Designing a nanobody against glutaredoxin

The target is glutaredoxin from Alphaproteobacteria: MKKILIYSSEICPYCIAAKKLFKQYNLKFEEKNIDNNLDLKNEMIKLASGRQTVPQIFFDDLHIGGYDDLCRFSEDVNLKDFIYEK

The starting nanobody, numbered sequentially rather than by an antibody scheme: QVQLVESGGGLVQAGGSLRLSCAASGFTFSSSDMGWYRQAPGKQRELVAAITSRGITVYGDSVKGRFTISRGNAKNTVYLQMNSLSVEDTAVYYCARLRTEGSSFYVDPGNVYWGQGTQVTVSS

Structure prediction before any mutation:
């Protein structure tokens, strides 16, 4: 089972949308909220190849990107099968 | 100059409905993401609903199924229809213009332009 990680901000609508999608599929995820946390913000930017937007989504070491990228990924791949390694 | 003017707030009994409006000017409304946020006393400002320039909507968990965001591009106006109101919906409601690129929300200061807010008070 792959680990889902999302970097987020409290007021970000697309962070809420991404988390809602994971909940709809009953997929557990870890959330790192970058609000008022420069260390987490810098961590996100480094891992996301310099991107300074939220959300940033990772499945284990695979950088999916933001909410648009997640939606596009899920059009080509069954998310539940991918996370459970089917 | 960006201006966001909220209206439609007020006092309403529990179980009732209200419709908020936000008239926008000073930017290209049809290409902008817009939102409604709220802040109750002693609480942090939270997302109520957002609508993208393409009409895709997102809702906060606390308002699921009771509130509807919409936009009228011809009137440069964002709406929030609030149904089945409860005392816990009492807050100042803020219209917001969101600085975004696609469904990517910038993390820098100034990423949101806030309206002045309108008070909604729900009595039991």
């Amino acid at each position: 089972m792959k680990k889902i990680l999302i970097y987020s901000s409290e007021i970000c609508p697309y962070c809420i949308a991404a988390k809602k999608l994971f909940k709809q599929y009953n997929l557990k995820f870890e959330e790192k909220n970058i609000d008022n946390n420069l260390d987490l913000k810098n961590e996100m930017i480094k891992l996301a190849s310099g991107r300074q937007t939220v959300p940033q989504i990772f499945f284990d070491d695979l950088h999916i990107g933001g909410y648009d990228d997640l939606c596009r990924f899920s059009e080509d791949v069954n998310l539940k099968d991918f996370i459970y390694e089917k | 100059q960006v201006q966001l003017v909220e209206s439609g707030g007020g006092l309403v009994q529990a179980g009732g409905s209200l419709r908020l409006s936000c008239a926008a000017s000073g930017f290209t409304f049809s290409s902008s993401d817009m939102g409604w946020y709220r802040q109750a006393p002693g609480k942090q400002r939270e997302l109520v609903a957002a609508i993208t320039s393409r009409g895709i909507t997102v809702y906060g968990d606390s308002v699921k199924g009771r509130f509807t965001i919409s936009r009228g591009n011809a009137k440069n106006t964002v709406y929030l229809q609030m149904n089945s109101l409860s005392v816990e919906d009492t807050a100042v409601y803020y219209c917001a213009r969101l600085r975004t690129e696609g469904s990517s929300f910038y993390v820098d200061p100034g990423n949101v332009y806030w309206g002045q807010g309108t008070q909604v008070t729900v009595s039991s």

All structures and outcomes here are computed with a predictive model, not measured.

How does F105P, in the binder's CDR3, affect complex formation with the target?

Prediction: Complex formation is disfavoured, and the starting design remains the running best. F105 lies against target I11, C12 and V54, and its backbone hydrogen-bonds to that of V54. With proline the binder shifts, and position 105 moves over to target Y14, Y67 and D68. Proline has no backbone NH and restricts the shape of a loop, which may be why the pairing with V54 is lost.

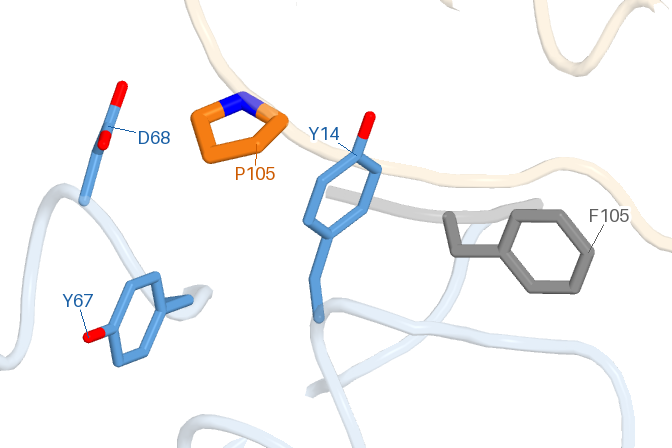
F105P near target Y14, Y67 and D68, with the old binder laid onto the new pose, the old side chain gray, the new one orange and target residues blue. Dashes in these pictures mark polar contacts in a single prediction; the discussion ignores those that don't recur across predictions.

Is the variant with S32A in CDR1, T52D and V58T in CDR2, and Y106I in CDR3 a weaker or stronger partner?

Prediction: Apparently neither, so it is set aside. Binder position 32 has no lasting contact before or after. D52 only grazes target Y14, T58 keeps target P13 but lets go of I16 and A17, and I106 just brushes target Q52 and T53. The binder's W114 gains target I11. Losses and gains may offset one another.

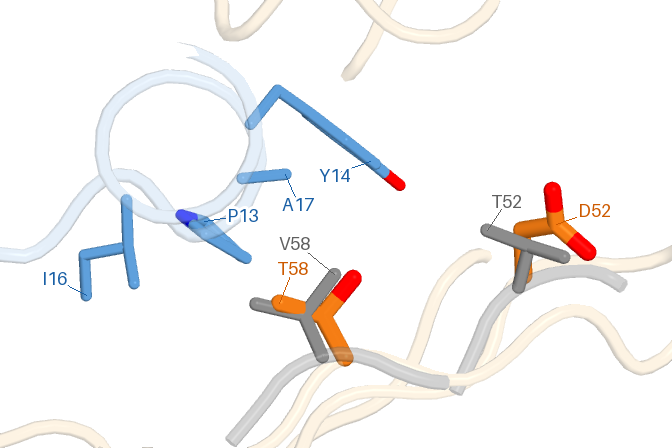
V58T and T52D, with target P13, Y14, I16 and A17.

Could you tell me whether F105V, in CDR3, weakens or strengthens binding?

Prediction: It strengthens binding, and this variant becomes the running best. Valine keeps the backbone bond to target V54 and the contact with C12, while trading the packing against I11 and V54 for Y14. Nearby, binder S103 and S104 gain hydrogen bonds to the backbones of target Y67 and P55, although binder V107 leaves target I34 and K41. A smaller, beta-branched side chain may let the loop settle closer while preserving the backbone pairing.

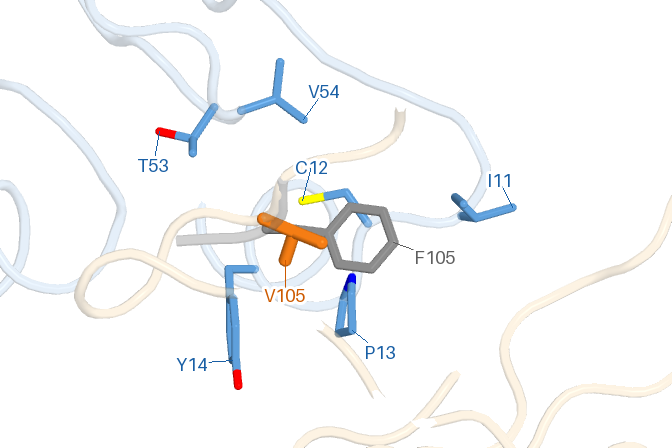
F105V, with target I11, C12, P13, Y14, T53 and V54.

What is the likely effect of I56T, in CDR2?

Prediction: Likely no real change, and the running best stands. Neither isoleucine nor threonine holds a contact with the target here, so a more polar side chain probably has little to gain or lose.

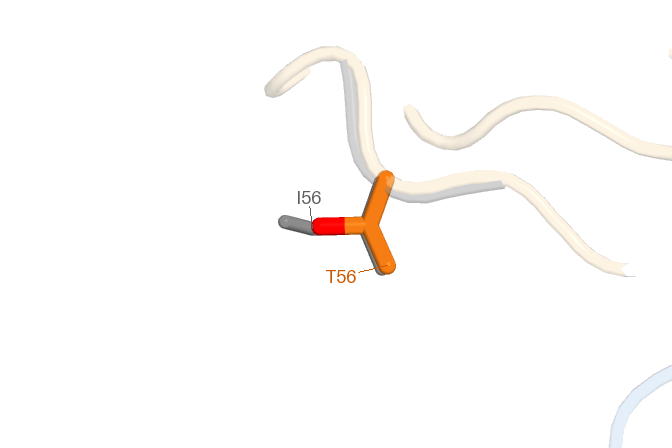
I56T, with no target residue near enough to draw.

How does a variant with I56T, V58I and Y59W in CDR2 and Y106F in CDR3 compare with the running best in affinity?

Prediction: It outperforms the running best, and all four substitutions are carried forward. Binder T56 still has no stable contact, and I58 covers target P13 and Y14 but no longer A17. W59 keeps the backbone hydrogen bond to target K20, and F106 rests on target T53 as tyrosine did. The salt bridge from binder D61 to target K20 is lost. These contacts do not explain the gain, and no single substitution can be credited; I56T alone makes no clear difference.

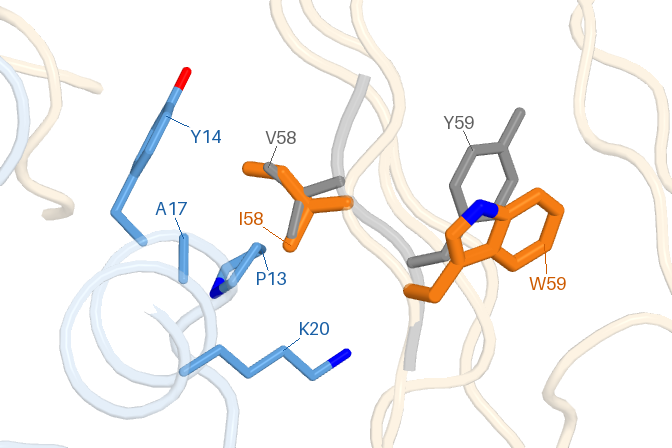
V58I and Y59W, with target P13, Y14, A17 and K20.

What does S103A, in CDR3, do to complex formation?

Prediction: It leaves complex formation essentially unaffected, so serine stays. Alanine sits against the same target residues, Y14, Y67 and D68, and keeps the hydrogen bonds to Y67 and D68. Those bonds come from the binder's backbone, which suggests that the serine hydroxyl adds little.

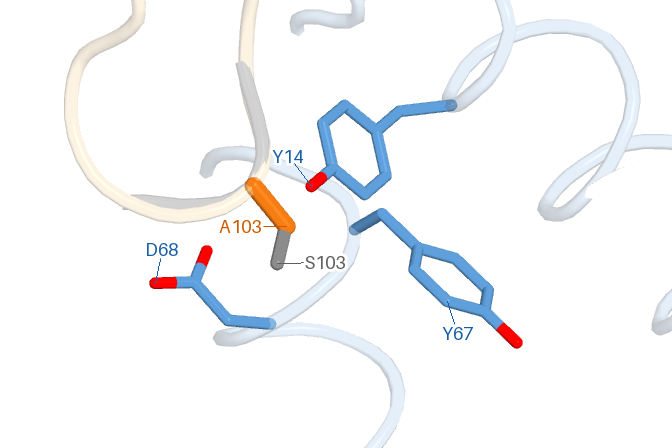
S103A, with target Y14, Y67 and D68.

Is the variant with T100F, in CDR3, a weaker or stronger partner for the target?

Prediction: Much weaker, it appears, and it is dropped. T100 only skims target Y14. Phenylalanine reaches target P13, and binder W114 gains target I11, but Y14 loses both its hydrogen bond from binder D33 and its packing with binder T52. The bond from binder W59 to target K20 also goes. The ring may be too bulky for the arrangement around Y14.

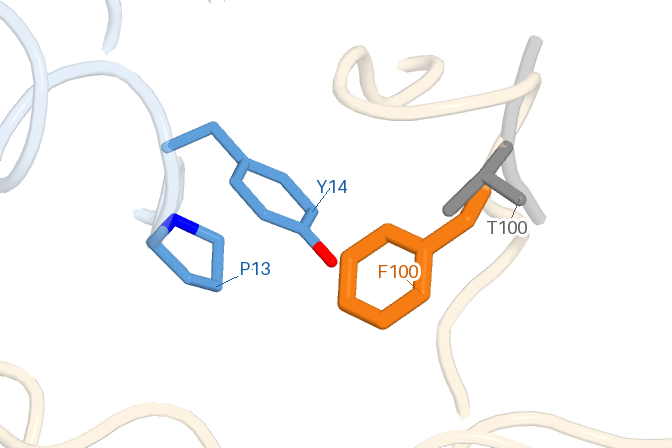
T100F, with target P13 and Y14.

Could you tell me which way S103I, in CDR3, moves binding, if at all?

Prediction: It makes a weaker binder and is not kept. The nanobody shifts, and I103 holds none of serine's contacts with target Y14, Y67 and D68. Binder R99 and S104 pick up Y14 and D68 respectively, but binder T52, S104 and V105 come away from target Y14, T53 and C12. Since alanine is tolerated, isoleucine's branching next to the backbone is a likelier cause than the missing hydroxyl.

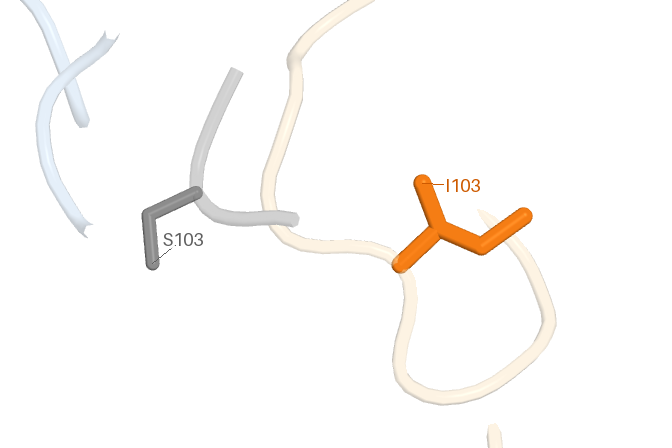
S103I, with the old binder laid onto the new pose and no target residue near enough to draw.

What is the likely effect of D33S in CDR1 together with S103Y, S104R and V107T in CDR3?

Prediction: Likely a loss in binding, so none is adopted. Binder S33 lacks aspartate's hydrogen bond to target Y14, Y103 loses the backbone bond to target Y67, and T107 leaves target V54. R104 forms salt bridges with target D68 and D69, but gives up the bond to target P55 and brings its positive charge close to target R51. The new salt bridges seem insufficient to cover the costs, though the blame cannot be assigned to one substitution.

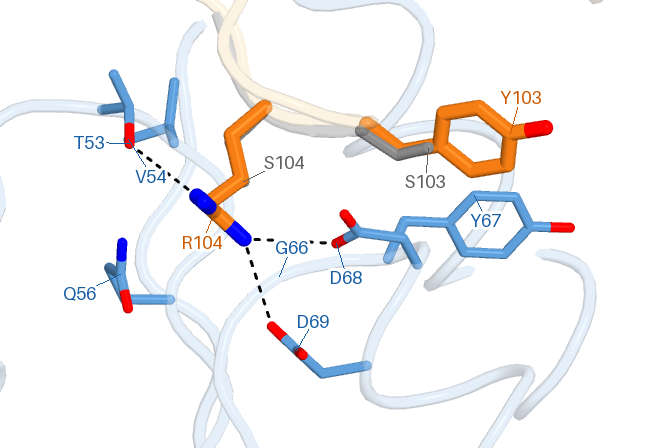
S104R and S103Y, with target T53, V54, G66, Y67, D68 and D69.

How does the variant with V107I, in CDR3, compare with the running best in affinity?

Prediction: It matches the running best closely, and valine is retained. V107 lies against target S9, I11 and V54, whereas I107 nestles among target I34, K41, M44, I45, Q52, T53 and V54 and pairs with the Q52 backbone. Meanwhile binder S103 loses its backbone bond to target Y67. Broader contact at one position need not improve the whole interface.

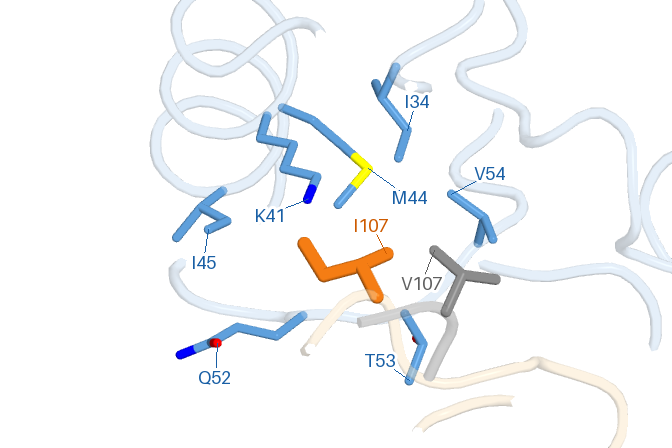
V107I, with target I34, K41, M44, I45, Q52, T53 and V54.

How does S103R, in CDR3, affect complex formation?

Prediction: Complex formation is strongly favoured, and this variant becomes the running best. Arginine keeps the packing against target Y14, Y67 and D68 and the backbone hydrogen bond to D68. It gives up the backbone bond to Y67 but adds a salt bridge with D68, and binder W114 gains target I11. The charge pairing probably drives the gain. Unlike isoleucine, arginine is unbranched near the backbone, so it may fit where serine and alanine do while reaching the acidic side chain.

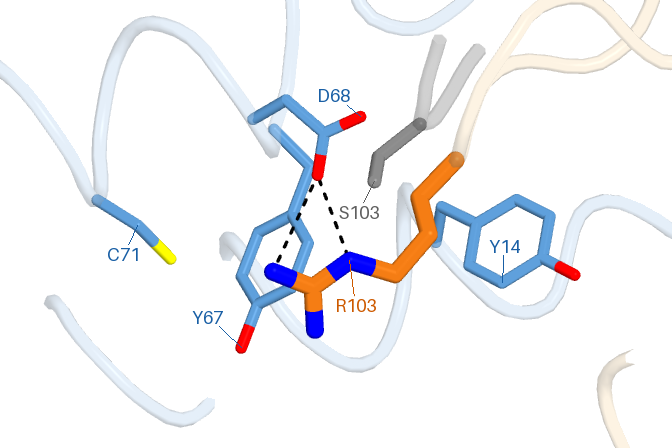
S103R, with target Y14, Y67, D68 and C71.

Is the variant with T57L and I58V in CDR2 and R103S and V107I in CDR3 a weaker or stronger partner?

Prediction: Weaker, it appears, and the running best is unchanged. Binder position 57 has no lasting contact either way, and V58 keeps target P13 and Y14. V107 by now occupies the site around target I34, M44 and Q52, and isoleucine adds only I45. S103 forfeits the salt bridge with target D68, the most plausible cause given the result for S103R alone.

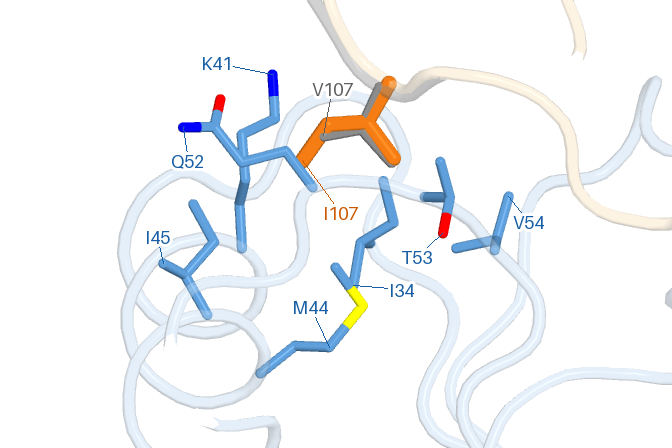
V107I, with target I34, K41, M44, I45, Q52, T53 and V54.

Could you tell me whether T100F, in CDR3, weakens or strengthens a binder that now carries R103?

Prediction: It weakens binding greatly, so threonine stays. This time F100 finds no stable contact in place of threonine's light touch on target Y14. Binder T52 again loses its packing against Y14. That shared loss hints at a disturbance around the tyrosine, but the contacts alone do not account for so large a drop.

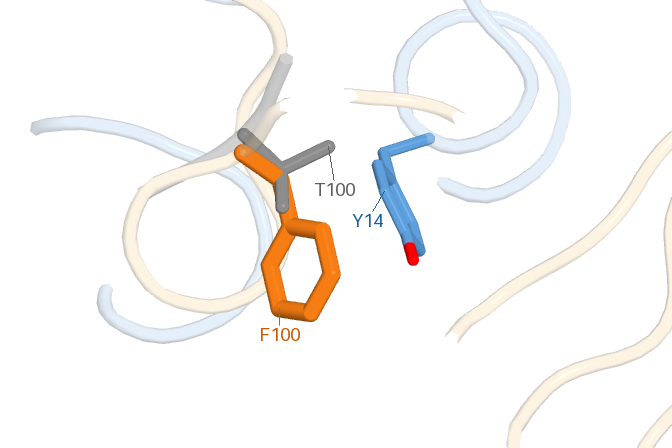
T100F, with target Y14.

What is the likely effect of I58V and W59Y in CDR2 with R103S and V105F in CDR3?

Prediction: Likely a large loss in binding, and the variant is discarded. All four substitutions restore starting residues. In CDR2 little changes: V58 adds target A17, and Y59 keeps the backbone bond to target K20. In CDR3, S103 offers target D68 a hydrogen bond in place of a salt bridge, and F105 turns from target Y14 back to I11 and V54. These two undo substitutions that each help alone, so both probably contribute.

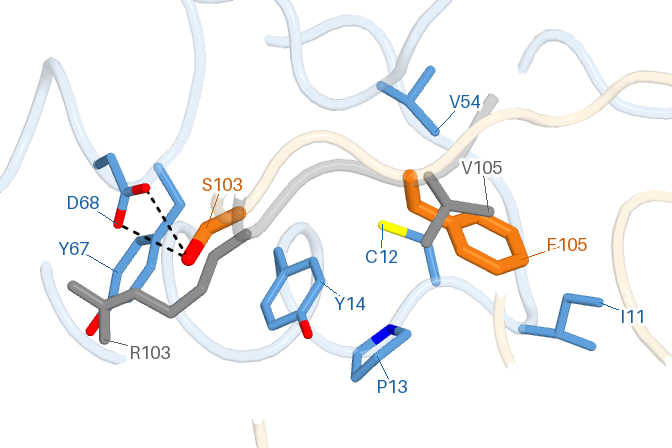
V105F and R103S, with target I11, C12, Y14, V54, Y67 and D68.

How does the variant with V112Y, in CDR3, compare with the running best in affinity?

Prediction: It falls far short and is not kept. Both side chains rest on target I11, and tyrosine even adds a hydrogen bond to the I11 backbone. The contacts do not explain the loss, though a large ring might strain this end of the loop.

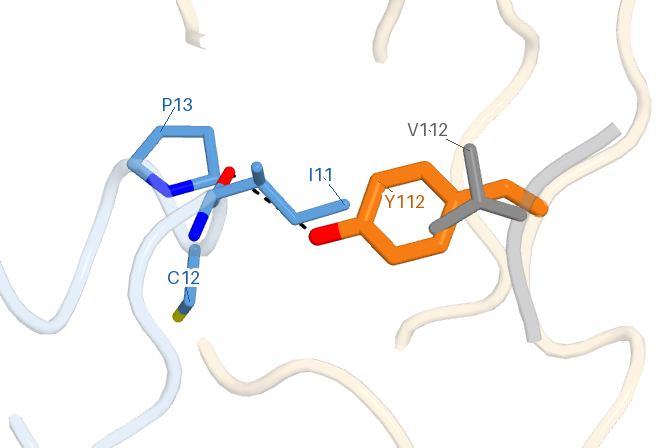
V112Y, with target I11, C12 and P13.

What does V105Y, in CDR3, do to complex formation?

Prediction: Complex formation is strongly disfavoured, so valine stays. Tyrosine keeps target C12 and the backbone bond to V54 but, like phenylalanine, leans on target I11 and V54 instead of Y14. Both aromatic residues fare worse than valine with that bond intact, which suggests that the site also prefers a compact side chain.

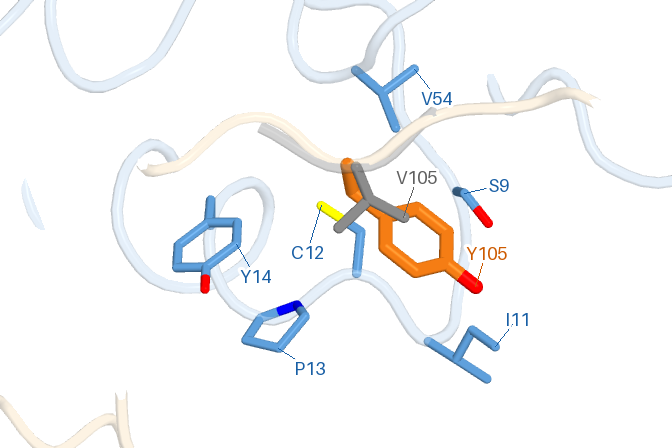
V105Y, with target S9, I11, C12, P13, Y14 and V54.

The best design overall carries I56T, V58I, Y59W, S103R, F105V and Y106F. Its interface is modelled with confidence, and it is predicted to bind far better than the starting design.

Its sequence: QVQLVESGGGLVQAGGSLRLSCAASGFTFSSSDMGWYRQAPGKQRELVAAITSRGTTIWGDSVKGRFTISRGNAKNTVYLQMNSLSVEDTAVYYCARLRTEGRSVFVDPGNVYWGQGTQVTVSS

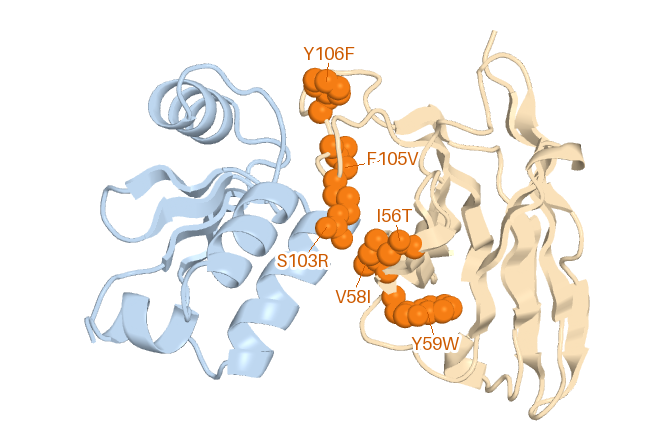
The whole final complex, with the target pale blue, the binder pale orange and the side chains that differ from the start as orange spheres.

The predictions favour a binder whose CDR3 carries much of the interface. The clearest preferences are arginine at 103, paired with target D68, and a compact valine at 105, set against target C12 and Y14 with its backbone bonded to V54. Binder S104 and F106 cover target T53, and either valine or isoleucine serves at 107, near target I34, M44 and Q52.

Around this loop, binder Y37, V112 and W114 meet target I11, binder L47, A50, I58 and L98 cover target P13, and binder D33 and T52 hold target Y14. In the final model, binder W59 and D61 both engage target K20. Most of these positions are not tested singly, and the substitutions at 56, 58, 59 and 106 are supported only as a group.

The predictions argue against proline or an aromatic ring at binder position 105, isoleucine at 103, phenylalanine at 100 and tyrosine at 112. They favour keeping 100, 105 and 112 small, with a long, positively charged side chain at 103.